# Reshaping a nanobody against a mussel SCAN box protein

The target was a SCAN box domain-containing protein from Mytilus coruscus, possibly just one domain of it.

Target sequence: MDMPKWMSELVEKGGSVTECLTLWNEIQATEREERAAARDLKRVEMEREICMRELEIKEKEIAAQQALGVAAPVTSKDQKYSKLPKFIEGQDLDVFLKSFEKLATLHKWAKSEWPVRIVPLLSGKALEAYSRLSDADGGNYDKIKDAILKRYELTAEAYWEKISVCYSGKRRVI

Starting nanobody: QVQLVESGGGLVQAGGSLRLSCAASGSISGIILMGWYRQAPGKQRELVAAILSAGVTFYADSVKGRFTLSRDNAKNTVYLQMNSLKPEDTAVYYCNVLKDTDYWGQGTQVTVSS

Modelled complex:
């Protein structure tokens, strides 16, 4: 309702009311888009945190039941609670991968299943990195993870390679 | 830019069989995953079976040993052979293809009567 001060000053200096309103509308639209994107990212991060917290609670409940020697027959299959949201741009990739690995481990998925479980959660640069793998590598979770990390330059291997070149840290790893 | 043509749904008695098919056409180079999801009324959509281009297959525990996913690479078609059907298999079955994004079929109803 009240014009911004900058717009009132432009009109007072002989600026076009139409051009000022057009510029103001463009600024408002951009701000709405930025706020919407920030809310979406915050929502997805909250959904991931809730998913991981629920898994921790379930893990503790199972441990407590085992300690009492009473097993409730609860089928904790992945279809029920595999609700890790898709990875979207702006999220921390390392946190996403660790969340997936915890989900997979707590649900006791065979490692051979991990590729078909994580690939639907990928998008953007992560999905592009996957698509460049050979068929042989695309069925191997460790190769998938390495390809994604390298695409985002977050790989520990790239970081350690730079450090190793500088300090010649040769290690024998068996 | 990927078109999916589903077929094979219908009504069948418990213990019977159905075969679903899904043919992908259009910009089909670089398909990463093909498979089937299902959604029963009042339930969340669940992955039933999928195959990566790498050849890795997945089956939900509820369908292992009864459902078989196969792929004809020349036709870019996947088939879901559903044997020993149970009333709890009643759902809308959706074909899914992952390439640059997810592509979905319109869904086909499978109804298993007791």
């Amino acid at each position: 309702m009240d014009m911004p001060k900058w717009m009132s000053e432009l009109v007072e200096k002989g600026g076009s009311v139409t051009e000022c309103l057009t510029l103001w509308n463009e600024i408002q639209a951009t701000e709405r888009e930025e706020r919407a994107a920030a809310r979406d990212l915050k929502r997805v991060e909250m959904e991931r945190e809730i998913c991981m917290r629920e898994l921790e609670i379930k893990e503790k409940e199972i441990a407590a039941q085992q300690a009492l020697g009473v097993a409730a027959p609860v089928t904790s299959k992945d279809q029920k609670y595999s609700k890790l949201p898709k990875f979207i741009e702006g999220q921390d990739l390392d946190v996403f991968l660790k969340s997936f690995e915890k989900l997979a481990t707590l649900h006791k998925w065979a490692k051979s299943e991990w590729p078909v479980r994580i690939v639907p959660l990928l998008s953007g640069k992560a999905l592009e990195a996957y698509s460049r793998l050979s068929d042989a590598d695309g069925g191997n979770y460790d190769k998938i993870k390495d390809a994604i990390l390298k695409r985002y330059e977050l790989t520990a291997e790239a970081y350690w390679e730079k450090i190793s070149v500088c300090y010649s840290g040769k290690r024998r790893v068996i | 830019q990927v078109q999916l043509v589903e077929s094979g749904g219908g009504l069948v008695q418990a213990g019977g069989s159905l075969r679903l098919s899904c043919a992908a056409s259009g910009s089909i180079s670089g398909i990463i995953l093909m498979g089937w999801y299902r959604q029963a009324p009042g339930k969340q959509r669940e992955l039933v079976a999928a195959i990566l281009s790498a050849g890795v297959t997945f089956y939900a525990d509820s369908v292992k040993g009864r459902f078989t996913l196969s792929r004809d690479n020349a036709k870019n078609t996947v088939y879901l052979q559903m044997n020993s059907l149970k009333p709890e298999d009643t759902a809308v079955y959706y074909c899914n293809v992952l390439k640059d994004t997810d592509y979905w079929g319109q869904g086909t109803q499978v109804t298993v009567s007791s």

Every structure and binding verdict here came from computation, not experiment. Residues are numbered sequentially along each chain, without an antibody numbering scheme.

The site centred on a greasy helical patch of the target: Pro115, Val116, Val119, Pro120, Leu127 and Tyr130. The nanobody covered it with Ile32 and Leu33 from CDR1, Leu52 and Phe58 from CDR2, and Leu98 from CDR3. At the edges, its Ala54 met target Asp135 and Gly138, its Val56 met Gly139, and its Asp102 formed a salt bridge with Lys86.

Each mutant was built on, and compared with, the best design so far: the incumbent.

## I32K+F58Y+L98I

I32K+F58Y+L98I ranked worse than the start and could not be placed reliably. Binder Ile32 had lain against target Leu127, Tyr130 and Ser131, where a charged lysine may be unwelcome. The added hydroxyl at 58 and the earlier branching at 98 could also have contributed.

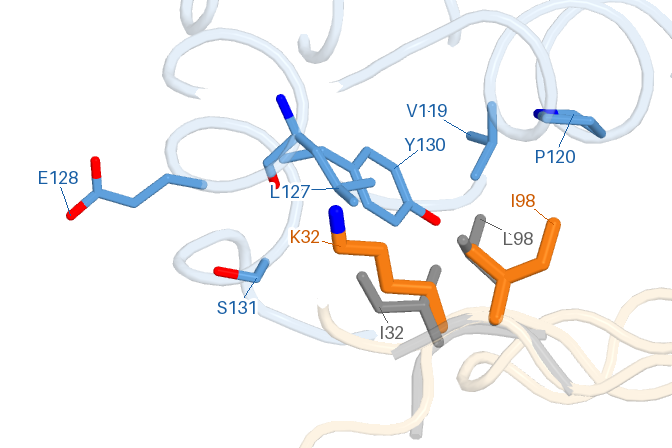
I32K and L98I laid onto the starting pose near target Val119, Leu127 and Tyr130, with old side chains gray, new ones orange and target residues blue. The close-ups each come from a single predicted structure, whose polar contacts are dashed; the description keeps to bonds found in a majority of the models.

## L33I+L98F

With L33I+L98F, computed binding went down sharply. Binder Leu33 had rested on target Pro120, and Leu98 on Val119 and Leu127. Both swaps preserved hydrophobicity while changing shape, but no dependable pose emerged to explain the loss.

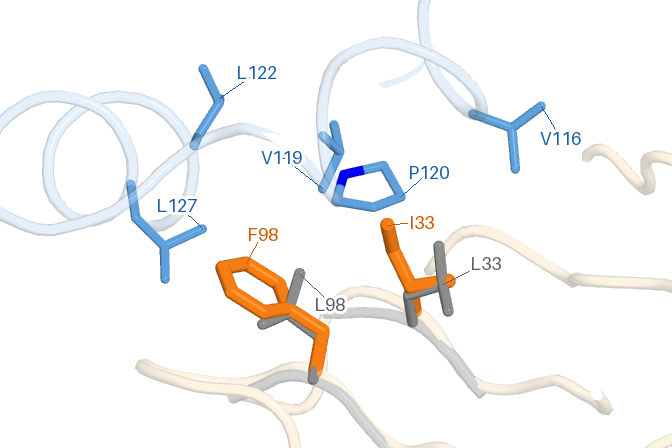
L33I and L98F overlaid on the starting pose, beside target Val119, Pro120 and Leu127.

## L33I+L52A+K99R

The modelled interface deteriorated badly with L33I+L52A+K99R, leaving the binder's position uncertain. Binder Leu52 had covered target Pro115, Val116 and Val119, a reach alanine probably cannot match. CDR3's Lys99 had only grazed Leu127.

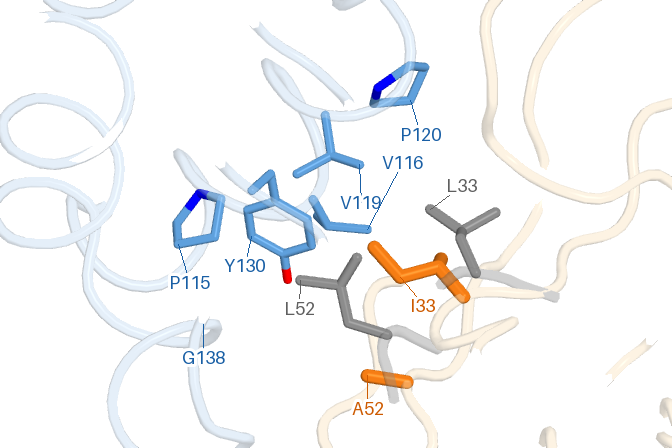
L33I and L52A superimposed on the starting pose, near target Pro115, Val116 and Pro120.

## L33F+L52A+V56A

L33F+L52A+V56A ranked far worse, with no trustworthy pose. It put a ring where binder Leu33 had met target Pro120, and trimmed the CDR2 side chains that had touched Val116 and Gly139. Crowding and lost packing were both plausible causes.

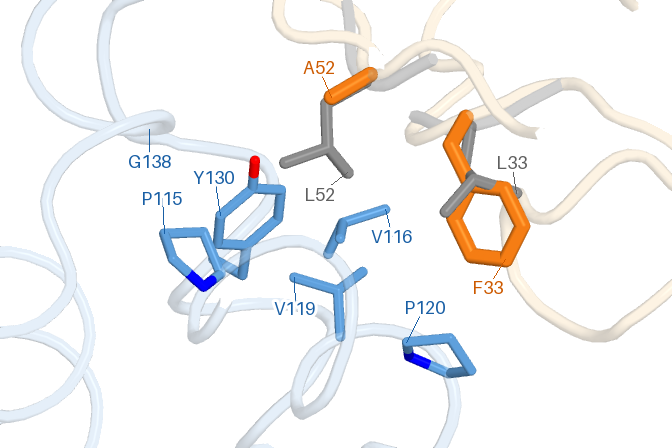
L33F and L52A placed on the starting pose, by target Val116, Val119 and Pro120.

## S53G+V56A

Computed binding went down with S53G+V56A. In CDR2, Ser53 had brushed target Asp135 and Val56 had leaned on Gly139. Neither smaller replacement kept a consistent contact, which may have loosened this edge.

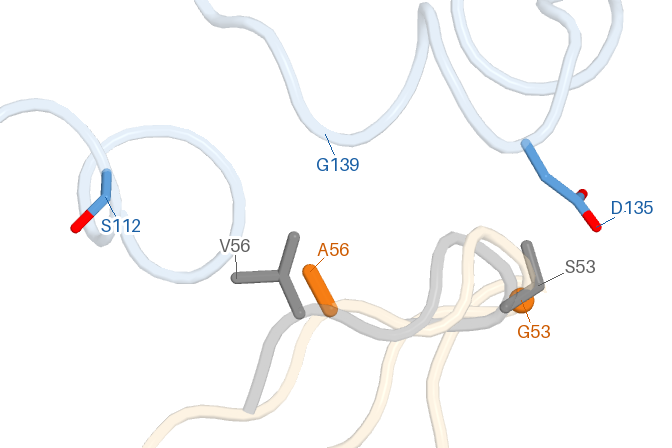
S53G and V56A with target Asp135 and Gly139.

## L33V+A54R+F58K

For L33V+A54R+F58K, the ranking was much worse and the pose unresolved. Arginine might seem suited to target Asp135, but it needs far more room than alanine. Lysine at 58 also replaced a ring that had lain on target Val116 and Arg117, possibly adding repulsion, while position 33 shrank beside Pro120.

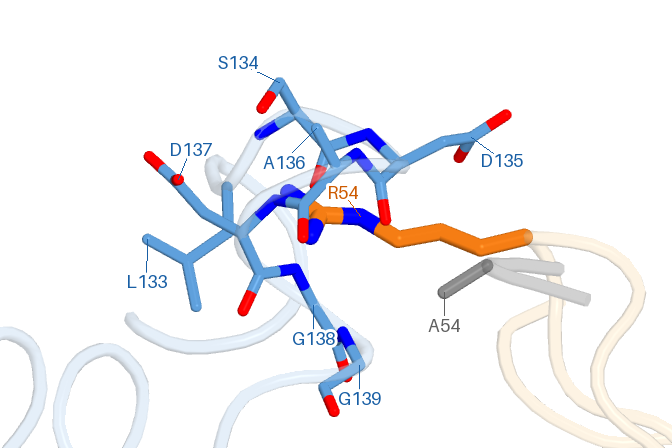
A54R laid onto the starting pose, near target Asp135 and Gly138.

## S53I+K99G

S53I+K99G sent computed binding steeply down and gave no reliable placement. Binder Ser53 and Lys99 had made only glancing contact with target Asp135 and Leu127, so lost contacts explained little. The starting design remained the incumbent.

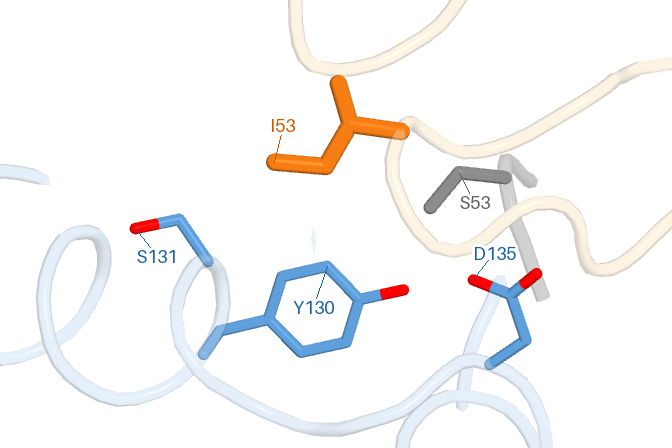
S53I beside target Tyr130, Ser131 and Asp135.

## I32L+L98F+T101V

With I32L+L98F+T101V, the modelled interface improved, and this mutant became the incumbent. Binder Leu32 kept target Leu127 and Tyr130 but let go of Ser131. Phe98 retained Val119 and Leu127 and added Pro120, while the unchanged Leu33 reached Val116.

In CDR3, Val101 skimmed target Lys86, where threonine had made no lasting contact. Asp102 lost its salt bridge to that lysine, and Asp100 gained a backbone hydrogen bond to it. Fuller coverage of the greasy patch may explain the gain, though no swap was tested alone.

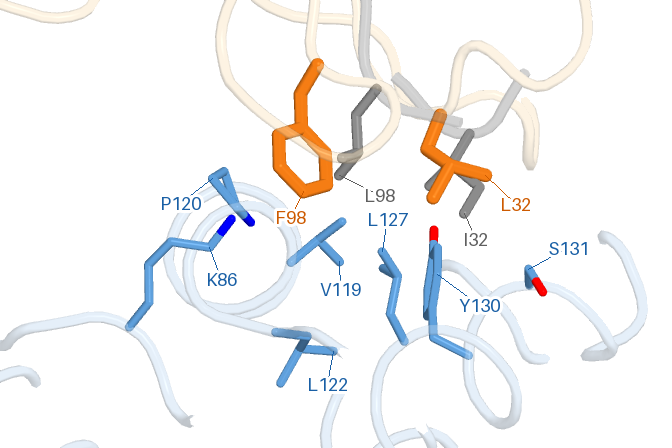
I32L and L98F among target Val119, Pro120, Leu127 and Tyr130.

## A54K+V56S+F58D

A54K+V56S+F58D ranked far below the new incumbent, without a credible pose. Binder Phe58 had by then been resting on target Glu113 and Val116, so aspartate probably sacrificed packing and brought like charges together. Positions 54 and 56 also turned polar beside target Asp135 and Gly139.

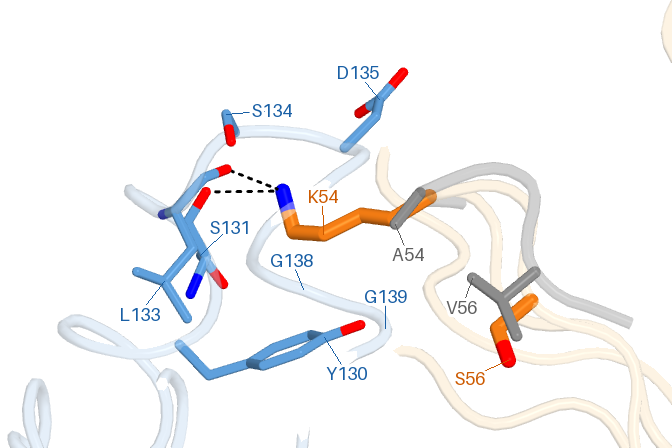
A54K and V56S near target Asp135, Gly138 and Gly139.

## L33I+V56G

Computed binding went up with L33I+V56G, which took over as incumbent. Binder Ile33 added target Val119 to the Val116 and Pro120 that leucine had touched. Gly56 gave up valine's packing, merely brushing Asp135 and Gly139.

The pose shifted. Framework Leu47 settled on target Glu113 and Val116, and CDR2's Ala50 also reached Val116. In exchange, binder Leu32 left Tyr130, Leu52 left Val119, and Ala54 left Asp135. Ala54 now had a backbone hydrogen bond to target Tyr130, and Gly55 had one to Gly139.

Removing the side chain at 56 may have allowed this reseating, but the swaps share the credit. L33I and L98F, both now carried forward, had fared badly together on the starting design, so context evidently mattered.

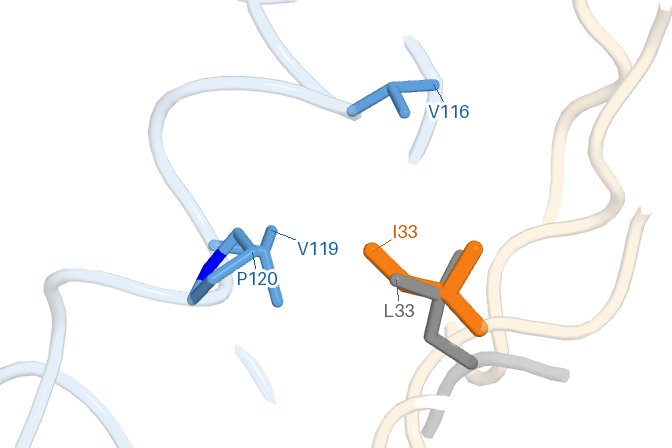
L33I against target Val116, Val119 and Pro120.

## I33S+A54G+F58Y

I33S+A54G+F58Y ranked much worse, and no convincing pose was found. Serine put a small polar group where binder Ile33 had covered target Val116, Val119 and Pro120, a likely cost. The mutant also removed Ala54's methyl beside Tyr130 and added a hydroxyl to the ring lying on Ser112, Glu113 and Val116.

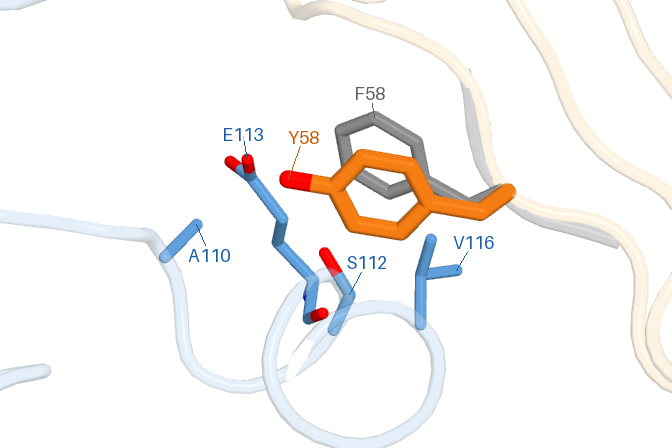
F58Y overlaid on the incumbent's pose, near target Ser112, Glu113 and Val116.

## L32N+G55R+F98G

Under L32N+G55R+F98G, the modelled interface deteriorated severely and the binder had no settled position. Its Leu32 had covered target Val119 and Leu127, and its Phe98 had covered Pro120. Asparagine and glycine probably stripped that packing, while arginine may have disturbed the backbone bond from position 55 to Gly139.

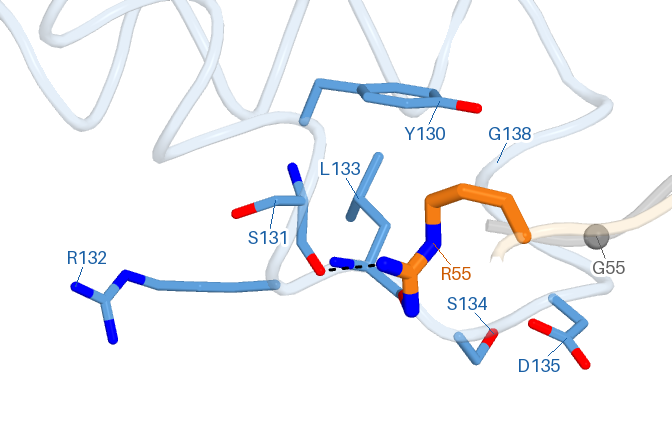
G55R beside target Tyr130, Leu133 and Asp135.

## G30S+I33L+A54G

G30S+I33L+A54G brought a large drop in computed binding and shifted the pose. Position 30 in CDR1 made no steady contact before or after. Leu33 lost target Val119, and Gly54 only grazed Asp135 instead of holding Tyr130.

Binder Leu32 traded Val119 for Tyr130, Leu52 lost Pro115, and Gly55 lost its bond to Gly139. New contacts from Leu47 to Arg117 and from Phe98 to Val119 apparently could not compensate.

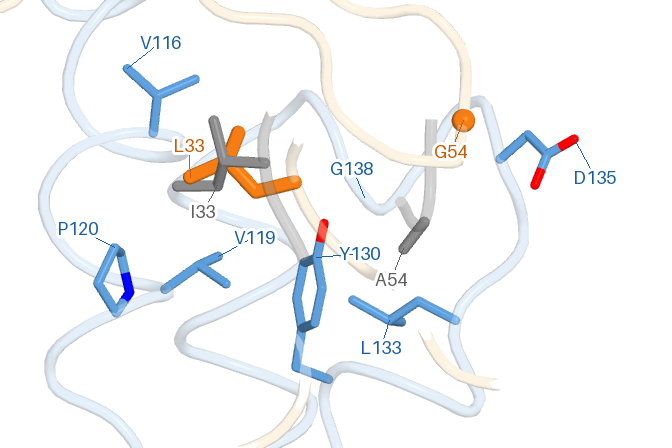
I33L and A54G with target Val119, Pro120, Tyr130 and Asp135.

## L52I+F58L+F98L

The ranking was far worse for L52I+F58L+F98L, whose placement stayed uncertain. All the swaps were hydrophobic, but they reshaped the side chain on target Pro115 and removed the rings on Val116 and Pro120. Greasiness alone seemed insufficient.

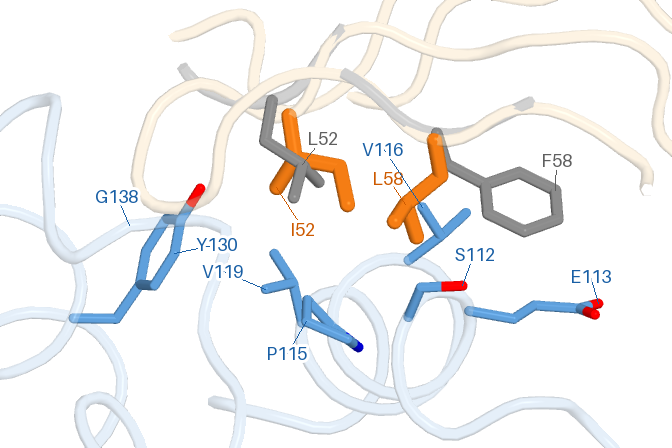
L52I and F58L laid onto the incumbent's pose, near target Glu113, Pro115 and Val116.

## L52M+G55R+F98R

With L52M+G55R+F98R, computed binding went down heavily, and the binder took a different pose. Met52 lay on target Val116, Val119 and Pro120, leaving Pro115. Arg55 exchanged the Gly139 bond for a salt bridge with Asp135 and hydrogen bonds to the backbone of Tyr130 and Leu133.

Arg98 bonded to the backbone of target Pro120 and Leu122 but sat close to positively charged Lys86. That repulsion, and the cost of burying charges, may have outweighed the new bonds.

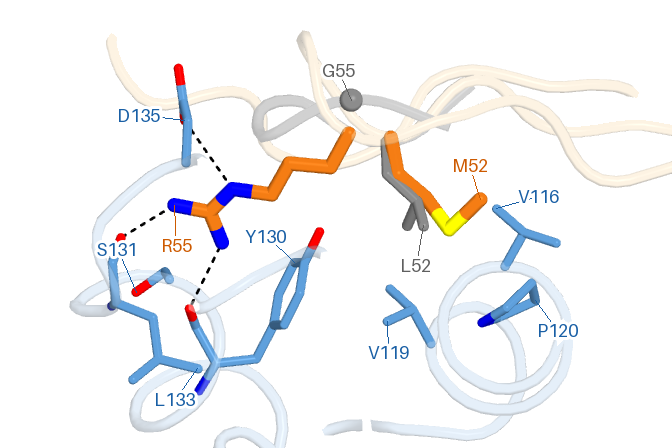
L52M and G55R near target Val116, Tyr130 and Asp135, with the old binder laid onto the new pose.

## The resulting design

The best design carried I32L+L33I+V56G+L98F+T101V. It ranked far better than the start, with moderate confidence in its predicted interface.

Final sequence: QVQLVESGGGLVQAGGSLRLSCAASGSISGILIMGWYRQAPGKQRELVAAILSAGGTFYADSVKGRFTLSRDNAKNTVYLQMNSLKPEDTAVYYCNVFKDVDYWGQGTQVTVSS

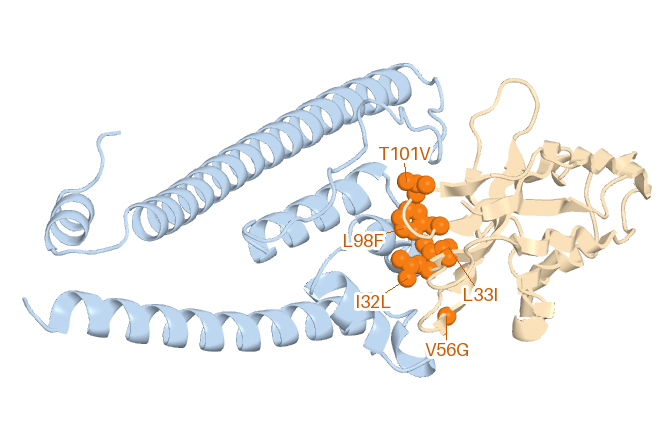
The final complex, with the target pale blue, the binder pale orange and side chains that differ from the start as orange spheres.

## What this target wants

The predictions favored well-fitted hydrophobic side chains over the helical patch. Binder Ile33 spanned target Val116, Val119 and Pro120, flanked by Leu32 on Val119 and Leu127 and by Phe98 on Pro120. Binder Leu47, Ala50, Leu52 and Phe58 surrounded target Val116.

Near target Tyr130 and Gly139, they favored small residues: Ala54 and Gly55 for backbone hydrogen bonds, with Gly56 alongside.

They disfavored mutants with charged or polar residues at 32, 33, 58 or 98, long basic side chains at 54 or 55, or replacements for Leu52. Every mutant combined swaps, so these preferences are inferences about combinations, and a swap that lost in one setting could still belong in another.